The most distinctive feature of this site is a surface cysteine, one of a pair in the Cys-X-X-Cys motif that heavy-metal-associated domains typically use to bind metal ions. The target is a heavy-metal-associated domain-containing protein from Acidobacteriota, and the binder is an antibody Fv with a heavy chain (HC) and a light chain (LC).

Target sequence: MKAELNISGMHCESCAADIQETLAETAGVSYAQVSYNDRQAIVDFDENTVQQATILKKIQDLGYTATIAGELQSGVGA

Starting binder: VH: EVQLVESGGGVVQPGGSLRLSCAASGFTFDDKPMSWIRQAPGKGLEWVSGINHNGILIYYRDSVKGRFTISRDNSRKTLYLQMNSLRAEDTAVYYCARSLVEGTTRTLFDYWGQGTTVTVSS VL: DIVMTQTPLSLPVTPGEPASISCRSNQDLTNKNGVNLLEWYLQKPGQSPRLLIYKASNRFSGVPDRFSGSGAGTDFTLRISRVEAEDVGVYYCMQALKRPYTFGQGTKVDIK

A model of the two together, with the target as the first chain:
């Protein structure tokens, strides 16, 4: 499953790097890219291993706010 | 000009304590991960501990866990290492080092202080 | 902990000649993105260490182009194409893949 997240509270490249490393180290996450400039993350994960809510919680525990920007498994679909 | 200045080293007996400080200037301190790296006399480099830019993520090598505490005060632009229960093998020059962040890489120790010497002897 | 082994430990050189330092890891240093997380540092006599190479082959800003890094996986090499007198010191490789980050033993480069 692929999720696109909006992230607020990032103030530097170190913020994005911490989130990206934390997500990449999470069991069930196969890909994580965090952009400081775009205030966004793209996360590929196995929903049988890790829940989307757990991914959001991990970002919140680092001191940031994360929301779902949209689901990407079907592109621009409803 | 980026500067890192360590202080607080000295001579202590085994079991003693010291607190190291690293004063930073010339860069945005609260944007950078920081580490302590040490070098025993005539020996190589050994990474000791690291801390992320806001102090939430903290790491230690196993031989110092439970004895050393890394911390930072971003308002004072200072990194600390509290060292308790010191042992002879902790004898070294202690450097503070700044990391650049590139992708997920959080090493790239591009600036190092001149070091402060810790000697643990009876 | 990942163990880093450097060879040789001592390297006498003649200025103008090339030099090579080998670094071997007991674990693959490639991350999930295929990047080799290996760095090289130089500590000149009486000075603090200085970053030379990162990601195995990327030369850090301000490092002369006579320094180059190569290798992948577990075997890495630092090359100096033409050694200069200012290149004397101790060279360390360091793995940046997993905490605790670990250095090789160092290679002392000195003029014959």

Residues are numbered sequentially along each chain, not by an antibody scheme. The structures and effects described here are a prediction model's expectations, not measurements, and real binding may differ.

The cysteines are target Cys12 and Cys15. Beside them runs a helix carrying acidic Asp18 and Glu21, flanked by a strand (Ser30 to Val34) and a loop near Leu62 and Tyr64. In the starting model, HC Asp31 and His53 cover the cysteine end, HC Leu57 lies against Asp18 and Leu62, and HC Arg106 and LC Arg99 form salt bridges with the helix acids.

## Mutant 1: HC G103I + R106K

This pair of mutations is computed to be favorable, and both entered the template. HC Arg106, in CDR-H3, had salt bridges to target Asp18 and Glu21 and also touched Ala17. Lys106 kept both salt bridges but lost Ala17. Position 103 only grazed Ala17, before and after. Lysine's positive charge probably explains why the salt bridges survived, but the contacts don't show where the gain came from.

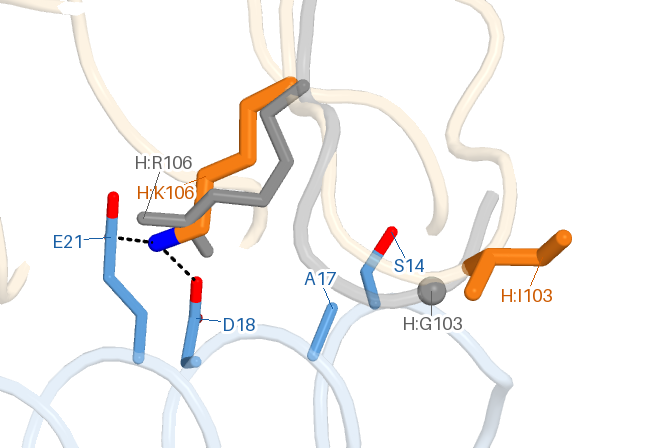
HC G103I + R106K, with target Ser14, Ala17, Asp18 and Glu21; the old side chains are gray, the new ones orange and the target blue. Dashes in these pictures mark polar contacts in a single prediction; the discussion ignores those that don't recur across predictions.

## Mutant 2: HC D31E + I103G

Computed binding goes up again, so the template took on Glu31 and returned to Gly103. In CDR-H1, Glu31 did what Asp31 had done: it sat against target Cys12, and its backbone H-bonded to Ser14. Gly103 gained a backbone H-bond to Glu13, where Ile103 had only brushed Ala17. Nearby, HC Thr104 reached Ala16 while Lys106 lost its packing against Glu21. Glycine's lack of a side chain may have let the loop come closer, though the two mutations were not separated.

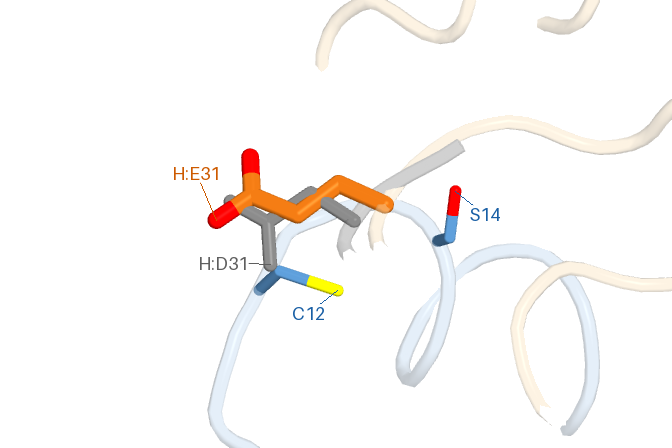
HC D31E beside target Cys12 and Ser14.

## Mutant 3: HC L57H + LC N33F

Predicted binding is much weaker, and the template was unchanged. HC Leu57, in CDR-H2, had bridged target Asp18 and Leu62; His57 kept Leu62, adding an H-bond to its backbone, but lost Asp18. LC Phe33, in CDR-L1, settled on Ala24, Tyr31 and Ala32, where Asn33 had barely met Gln20. HC Thr104 lost its H-bond to Gln20. With so many contacts gained, the contacts alone do not account for so large a drop.

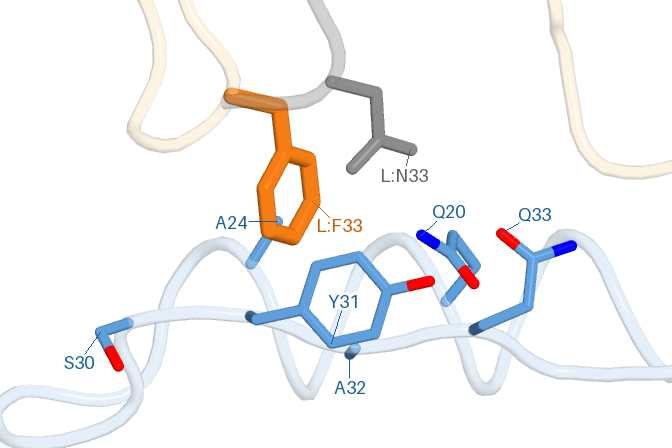
LC N33F near target Gln20, Ala24, Ser30, Tyr31, Ala32 and Gln33.

## Mutant 4: HC L100E + LC K32Q

For this pair, predicted binding is stronger, and both mutations were carried forward. LC Lys32 had H-bonded to the backbone of target Ala24. Gln32 turned to the strand instead, packing against Tyr31 and H-bonding to the backbone of Ala32. HC position 100 had no steady target contact with either residue. A neutral amide may suit this exposed backbone better than a charged amine, but the share owed to L100E is unknown.

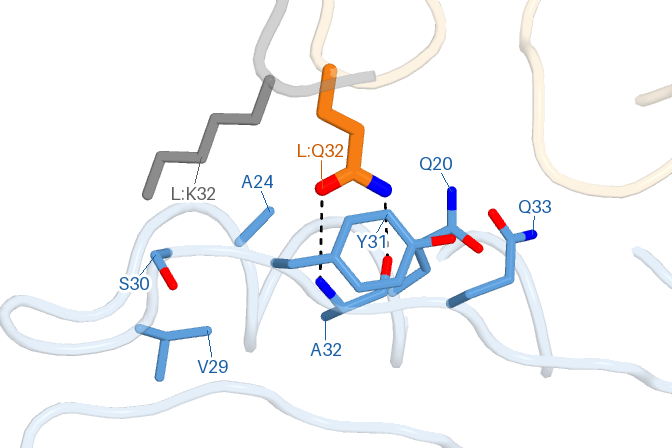
LC K32Q near target Gln20, Ala24, Val29, Ser30, Tyr31, Ala32 and Gln33.

## Mutant 5: HC I56Q + L57Y

The double mutant is computed to be strongly unfavorable, and the template stayed as it was. HC Ile56 had packed on target Leu62; Gln56 H-bonded to that residue's backbone instead. Tyr57 kept Leu62 but, like His57 earlier, lost Asp18. Tyrosine is bulkier than leucine and may not fit where Leu57 reached both residues, although Gln56 could share the blame.

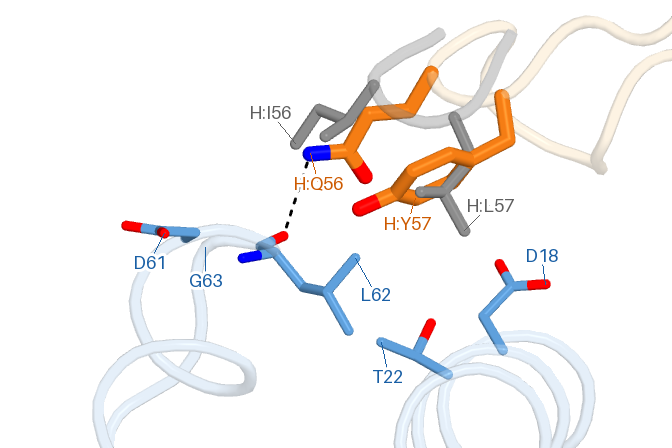
HC I56Q + L57Y near target Asp18, Thr22, Asp61, Leu62 and Gly63.

## Mutant 6: LC N33Q

With this single mutation computed binding goes up, and Gln33 joined the template. LC Asn33 had one H-bond, to the side chain of target Gln33. LC Gln33 kept it, packed against the same residue, and added H-bonds to target Gln20 and to the backbone of Ala32. Next to it, LC Gln32 gained contact with Ala24 and an H-bond to the backbone of Ser30. The likely reason is reach: glutamine has the same amide as asparagine on a longer side chain.

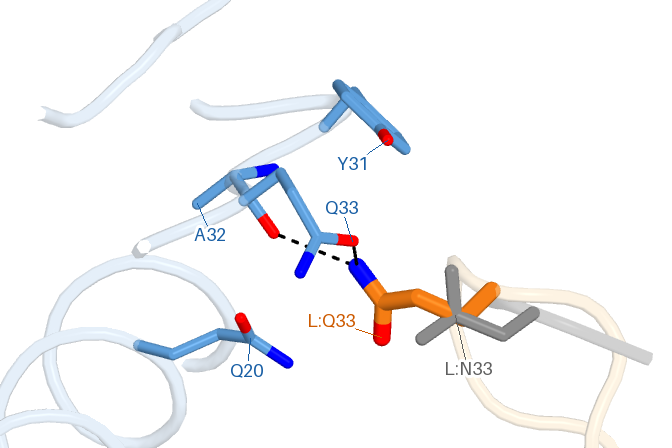
LC N33Q near target Gln20, Tyr31, Ala32 and Gln33.

## Mutant 7: HC N54L + E102G + T107I

Predicted binding is stronger for this triple mutant, and all three mutations were kept. None of the three made firm contact itself: Leu54 grazed target Tyr64, Gly102 grazed Glu13 and Ala17, and position 107 touched nothing steadily. The changes came next door. HC Gly103 added backbone H-bonds to Gln20 and Gln33, and Val101 exchanged Glu13 for Ala17. In return, His53 lost an H-bond to Asp18 and Ile56 its packing on Leu62. Removing the negative charge of Glu102 near acidic Glu13 may have helped, but no single mutation can be credited.

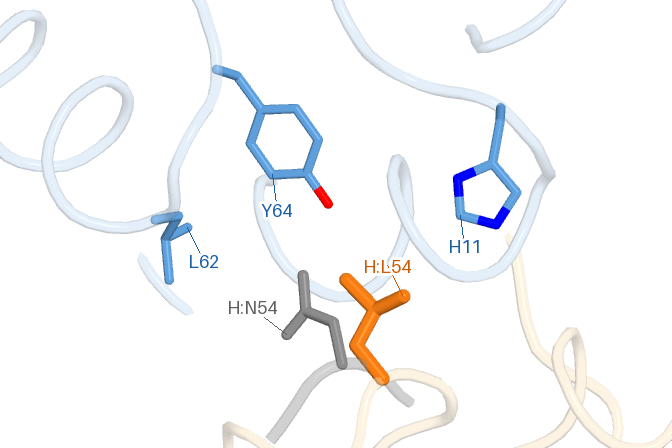
HC N54L near target His11, Leu62 and Tyr64.

## Mutant 8: HC E31M + V101N

The pair is computed to be unfavorable and was not adopted. Met31 kept both contacts of Glu31, with target Cys12 and Ser14. Asn101 stayed on Ala17 and gained an H-bond to Glu21, but lost Ser14, while HC Gly103 lost its backbone H-bond to Gln33. Polar asparagine may suit the contact with Ala17 less well than apolar valine, though Met31 is not cleared.

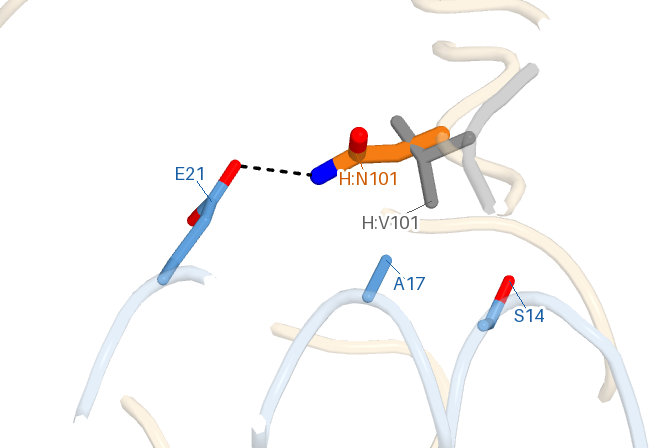
HC V101N near target Ser14, Ala17 and Glu21.

## Mutant 9: HC L57Q + Y59N

Here computed binding goes down, and the template was retained. Gln57 held target Asp18 but let go of Leu62, the reverse of what His57 and Tyr57 did. Tyr59 had only skimmed Glu21, and Asn59 touched nothing steadily. A polar amide is probably a poorer partner than leucine for apolar Leu62.

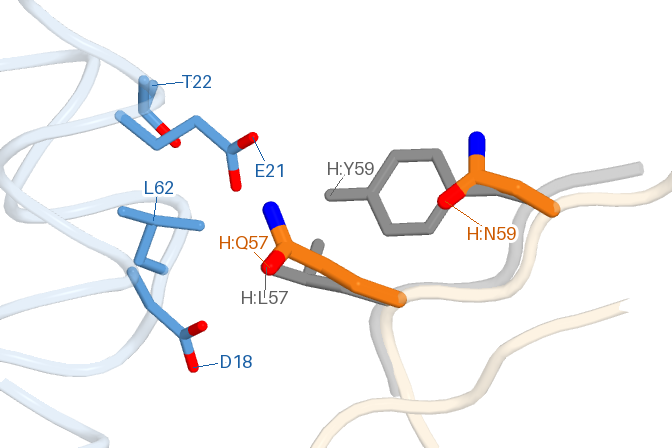
HC L57Q + Y59N near target Asp18, Glu21, Thr22 and Leu62.

## Mutant 10: HC G103R

Predicted binding is weaker with this lone mutation, so Gly103 remained in the template. Gly103 had backbone H-bonds to target Glu13, Gln20 and Gln33; Arg103 kept only the one to Glu13. In this template, a large side chain probably keeps the loop backbone from sitting as close.

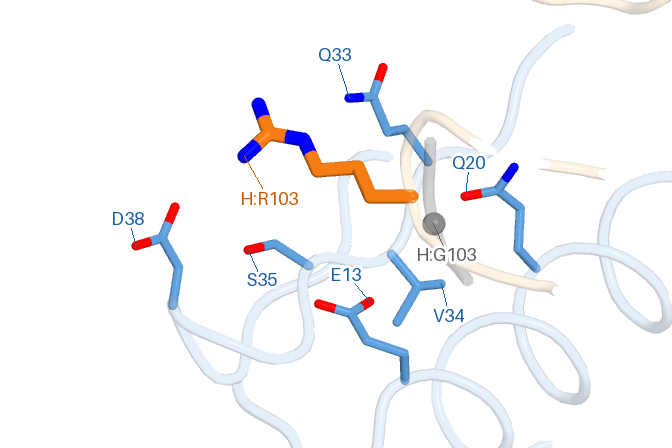
HC G103R near target Glu13, Gln20, Gln33, Val34, Ser35 and Asp38.

## Mutant 11: HC G103L + LC Q33Y

Computed binding goes down sharply, and neither mutation was kept. HC Leu103 packed on target Gln33 but lost all three backbone H-bonds. LC Tyr33 held on to Tyr31 and the backbone of Ala32, and swapped its H-bond to target Gln33 for one to Gln20. Its neighbor, LC Gln32, lost Ala24 and its H-bonds to the backbones of Val29 and Ser30. Bulk is the likely problem, at either position or both.

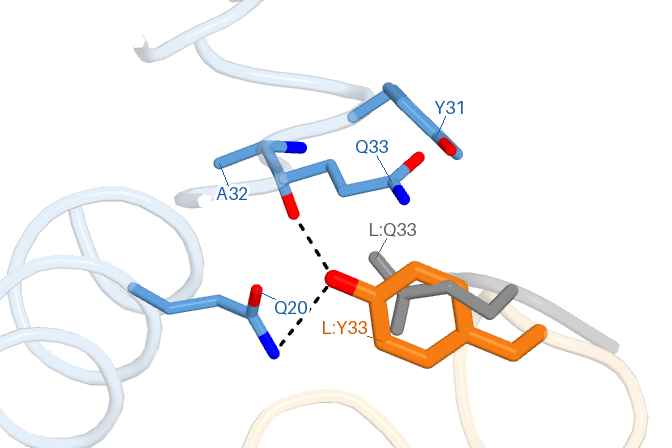
LC Q33Y near target Gln20, Tyr31, Ala32 and Gln33.

## Mutant 12: HC G102P

This single mutation is computed to be unfavorable, and Gly102 stayed. Pro102 lost the faint touch on target Glu13 and Ala17, and HC Gly103 lost its backbone H-bonds to Glu13 and Gln20. HC Thr104 gained packing on Gln20 and an H-bond to Gln33, which evidently did not compensate. Proline is rigid where glycine is flexible, so the loop probably could not hold its earlier shape.

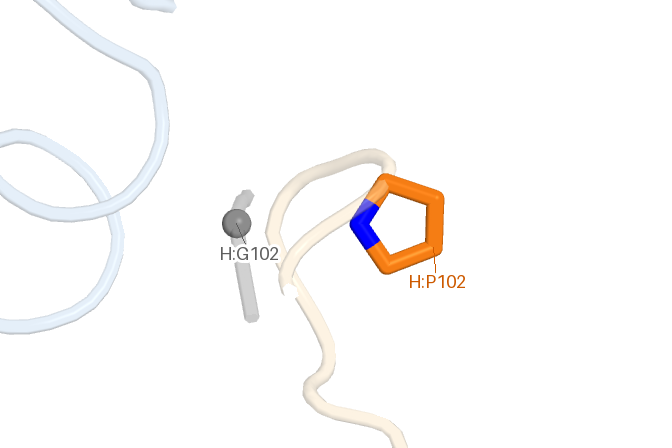
HC G102P, with the old binder laid onto the new pose; no target residue is close enough to be drawn.

## Mutant 13: HC D30N + L54Q

Computed binding is essentially unchanged, and the template was left alone. Gln54 formed an H-bond to target Tyr64, which Leu54 had only grazed. Position 30 had no steady contact either way. The contacts do not show why the new H-bond brought no gain.

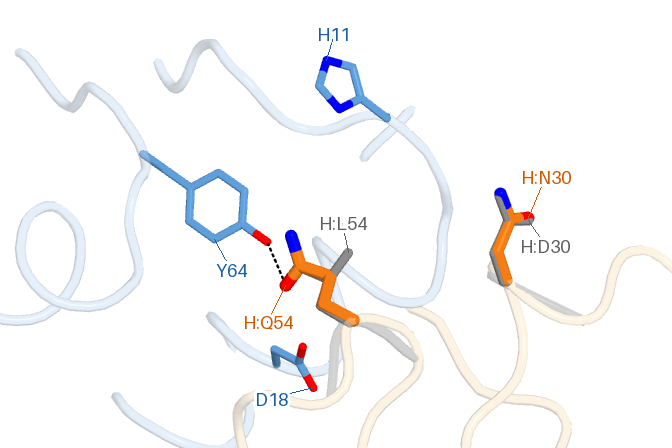
HC D30N + L54Q near target His11, Asp18 and Tyr64.

## Mutant 14: HC G102E + LC Q32K

Predicted binding is much weaker, and the template did not change. LC Lys32 kept target Ala24 and an H-bond to the backbone of Val29, but lost its contacts with Ser30, Tyr31 and Ala32. HC Glu102 made no steady contact, and Gly103 beside it lost all three backbone H-bonds. Returning a negative charge near Glu13 may have disturbed the loop, but the two mutations cannot be separated.

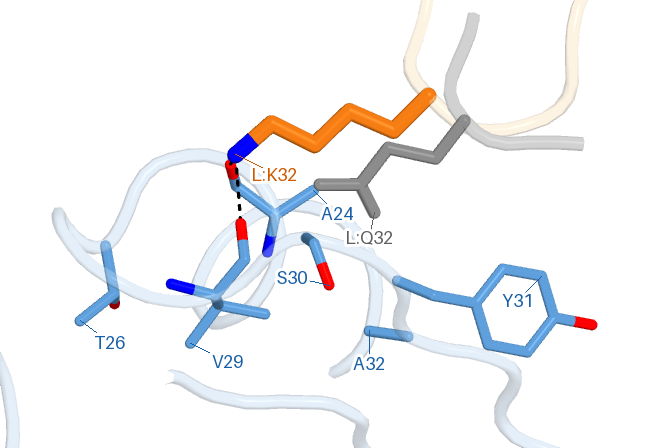
LC Q32K near target Ala24, Thr26, Val29, Ser30, Tyr31 and Ala32.

## Mutant 15: HC E31H + H53F + L57F

The triple mutant is computed to be strongly unfavorable, and the template stood. The model could not place this binder reliably, so its new contacts cannot be read. At stake were Glu31 on target Cys12 and Ser14, His53 on Ser14 and Cys15, and Leu57 on Asp18 and Leu62. Which replacement did the damage is unknown.

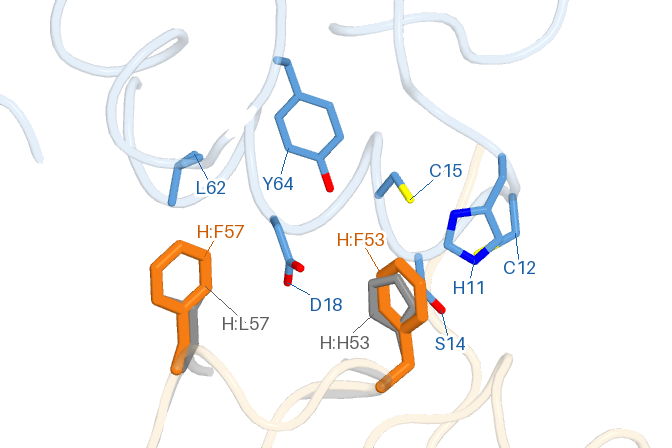
HC H53F + L57F, with the mutant laid onto the earlier design's pose, near target His11, Cys12, Ser14, Cys15, Asp18, Leu62 and Tyr64.

## The final design

The best design is the template as it stood after mutant 7. It carries HC D31E, N54L, L100E, E102G, R106K and T107I with LC K32Q and N33Q, and its predicted binding is much stronger than the starting binder's.

Final binder: VH: EVQLVESGGGVVQPGGSLRLSCAASGFTFDEKPMSWIRQAPGKGLEWVSGINHLGILIYYRDSVKGRFTISRDNSRKTLYLQMNSLRAEDTAVYYCARSEVGGTTKILFDYWGQGTTVTVSS VL: DIVMTQTPLSLPVTPGEPASISCRSNQDLTNQQGVNLLEWYLQKPGQSPRLLIYKASNRFSGVPDRFSGSGAGTDFTLRISRVEAEDVGVYYCMQALKRPYTFGQGTKVDIK

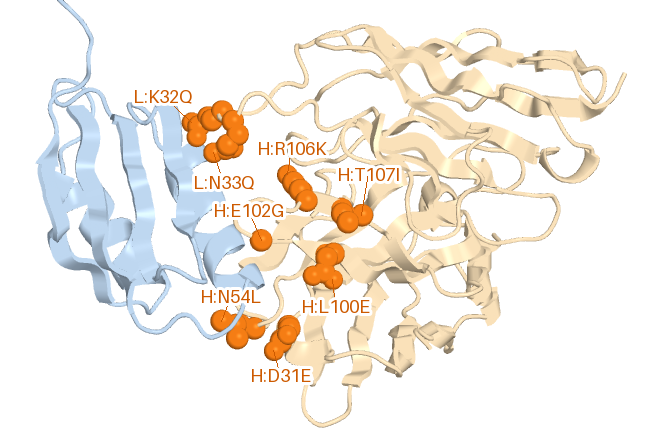
The whole final complex, target pale blue and binder pale orange, with the side chains that differ from the start as orange spheres.

## What this target wants from a binder

The predictions favor a small, flexible CDR-H3 tip: glycine at HC 102 and 103, so that the backbone of Gly103 can H-bond to target Glu13, Gln20 and Gln33. Arg103 and Pro102 each weakened predicted binding alone. Ile103 did appear in a favorable pair, but before that H-bond network had formed.

They favor leucine at HC 57, touching both Asp18 and Leu62. Histidine, tyrosine, glutamine and phenylalanine all appeared in weaker mutants, though always with other mutations. Valine at HC 101 and glutamate at HC 31 look worth keeping, on similarly shared evidence.

The acidic helix calls for positive charge: lysine at HC 106 reaches Glu21, and LC Arg99, never varied, reaches Glu21 and Glu25. HC Asn52, also untested, H-bonds to Asp18.

Along the strand, the predictions favor neutral, polar glutamines at LC 32 and 33. The case is clearest at 33, where glutamine helped on its own; the aromatic replacements there came only in weaker pairs. What to avoid, as far as these predictions go, is bulk or rigidity at the CDR-H3 tip, and probably negative charge there too.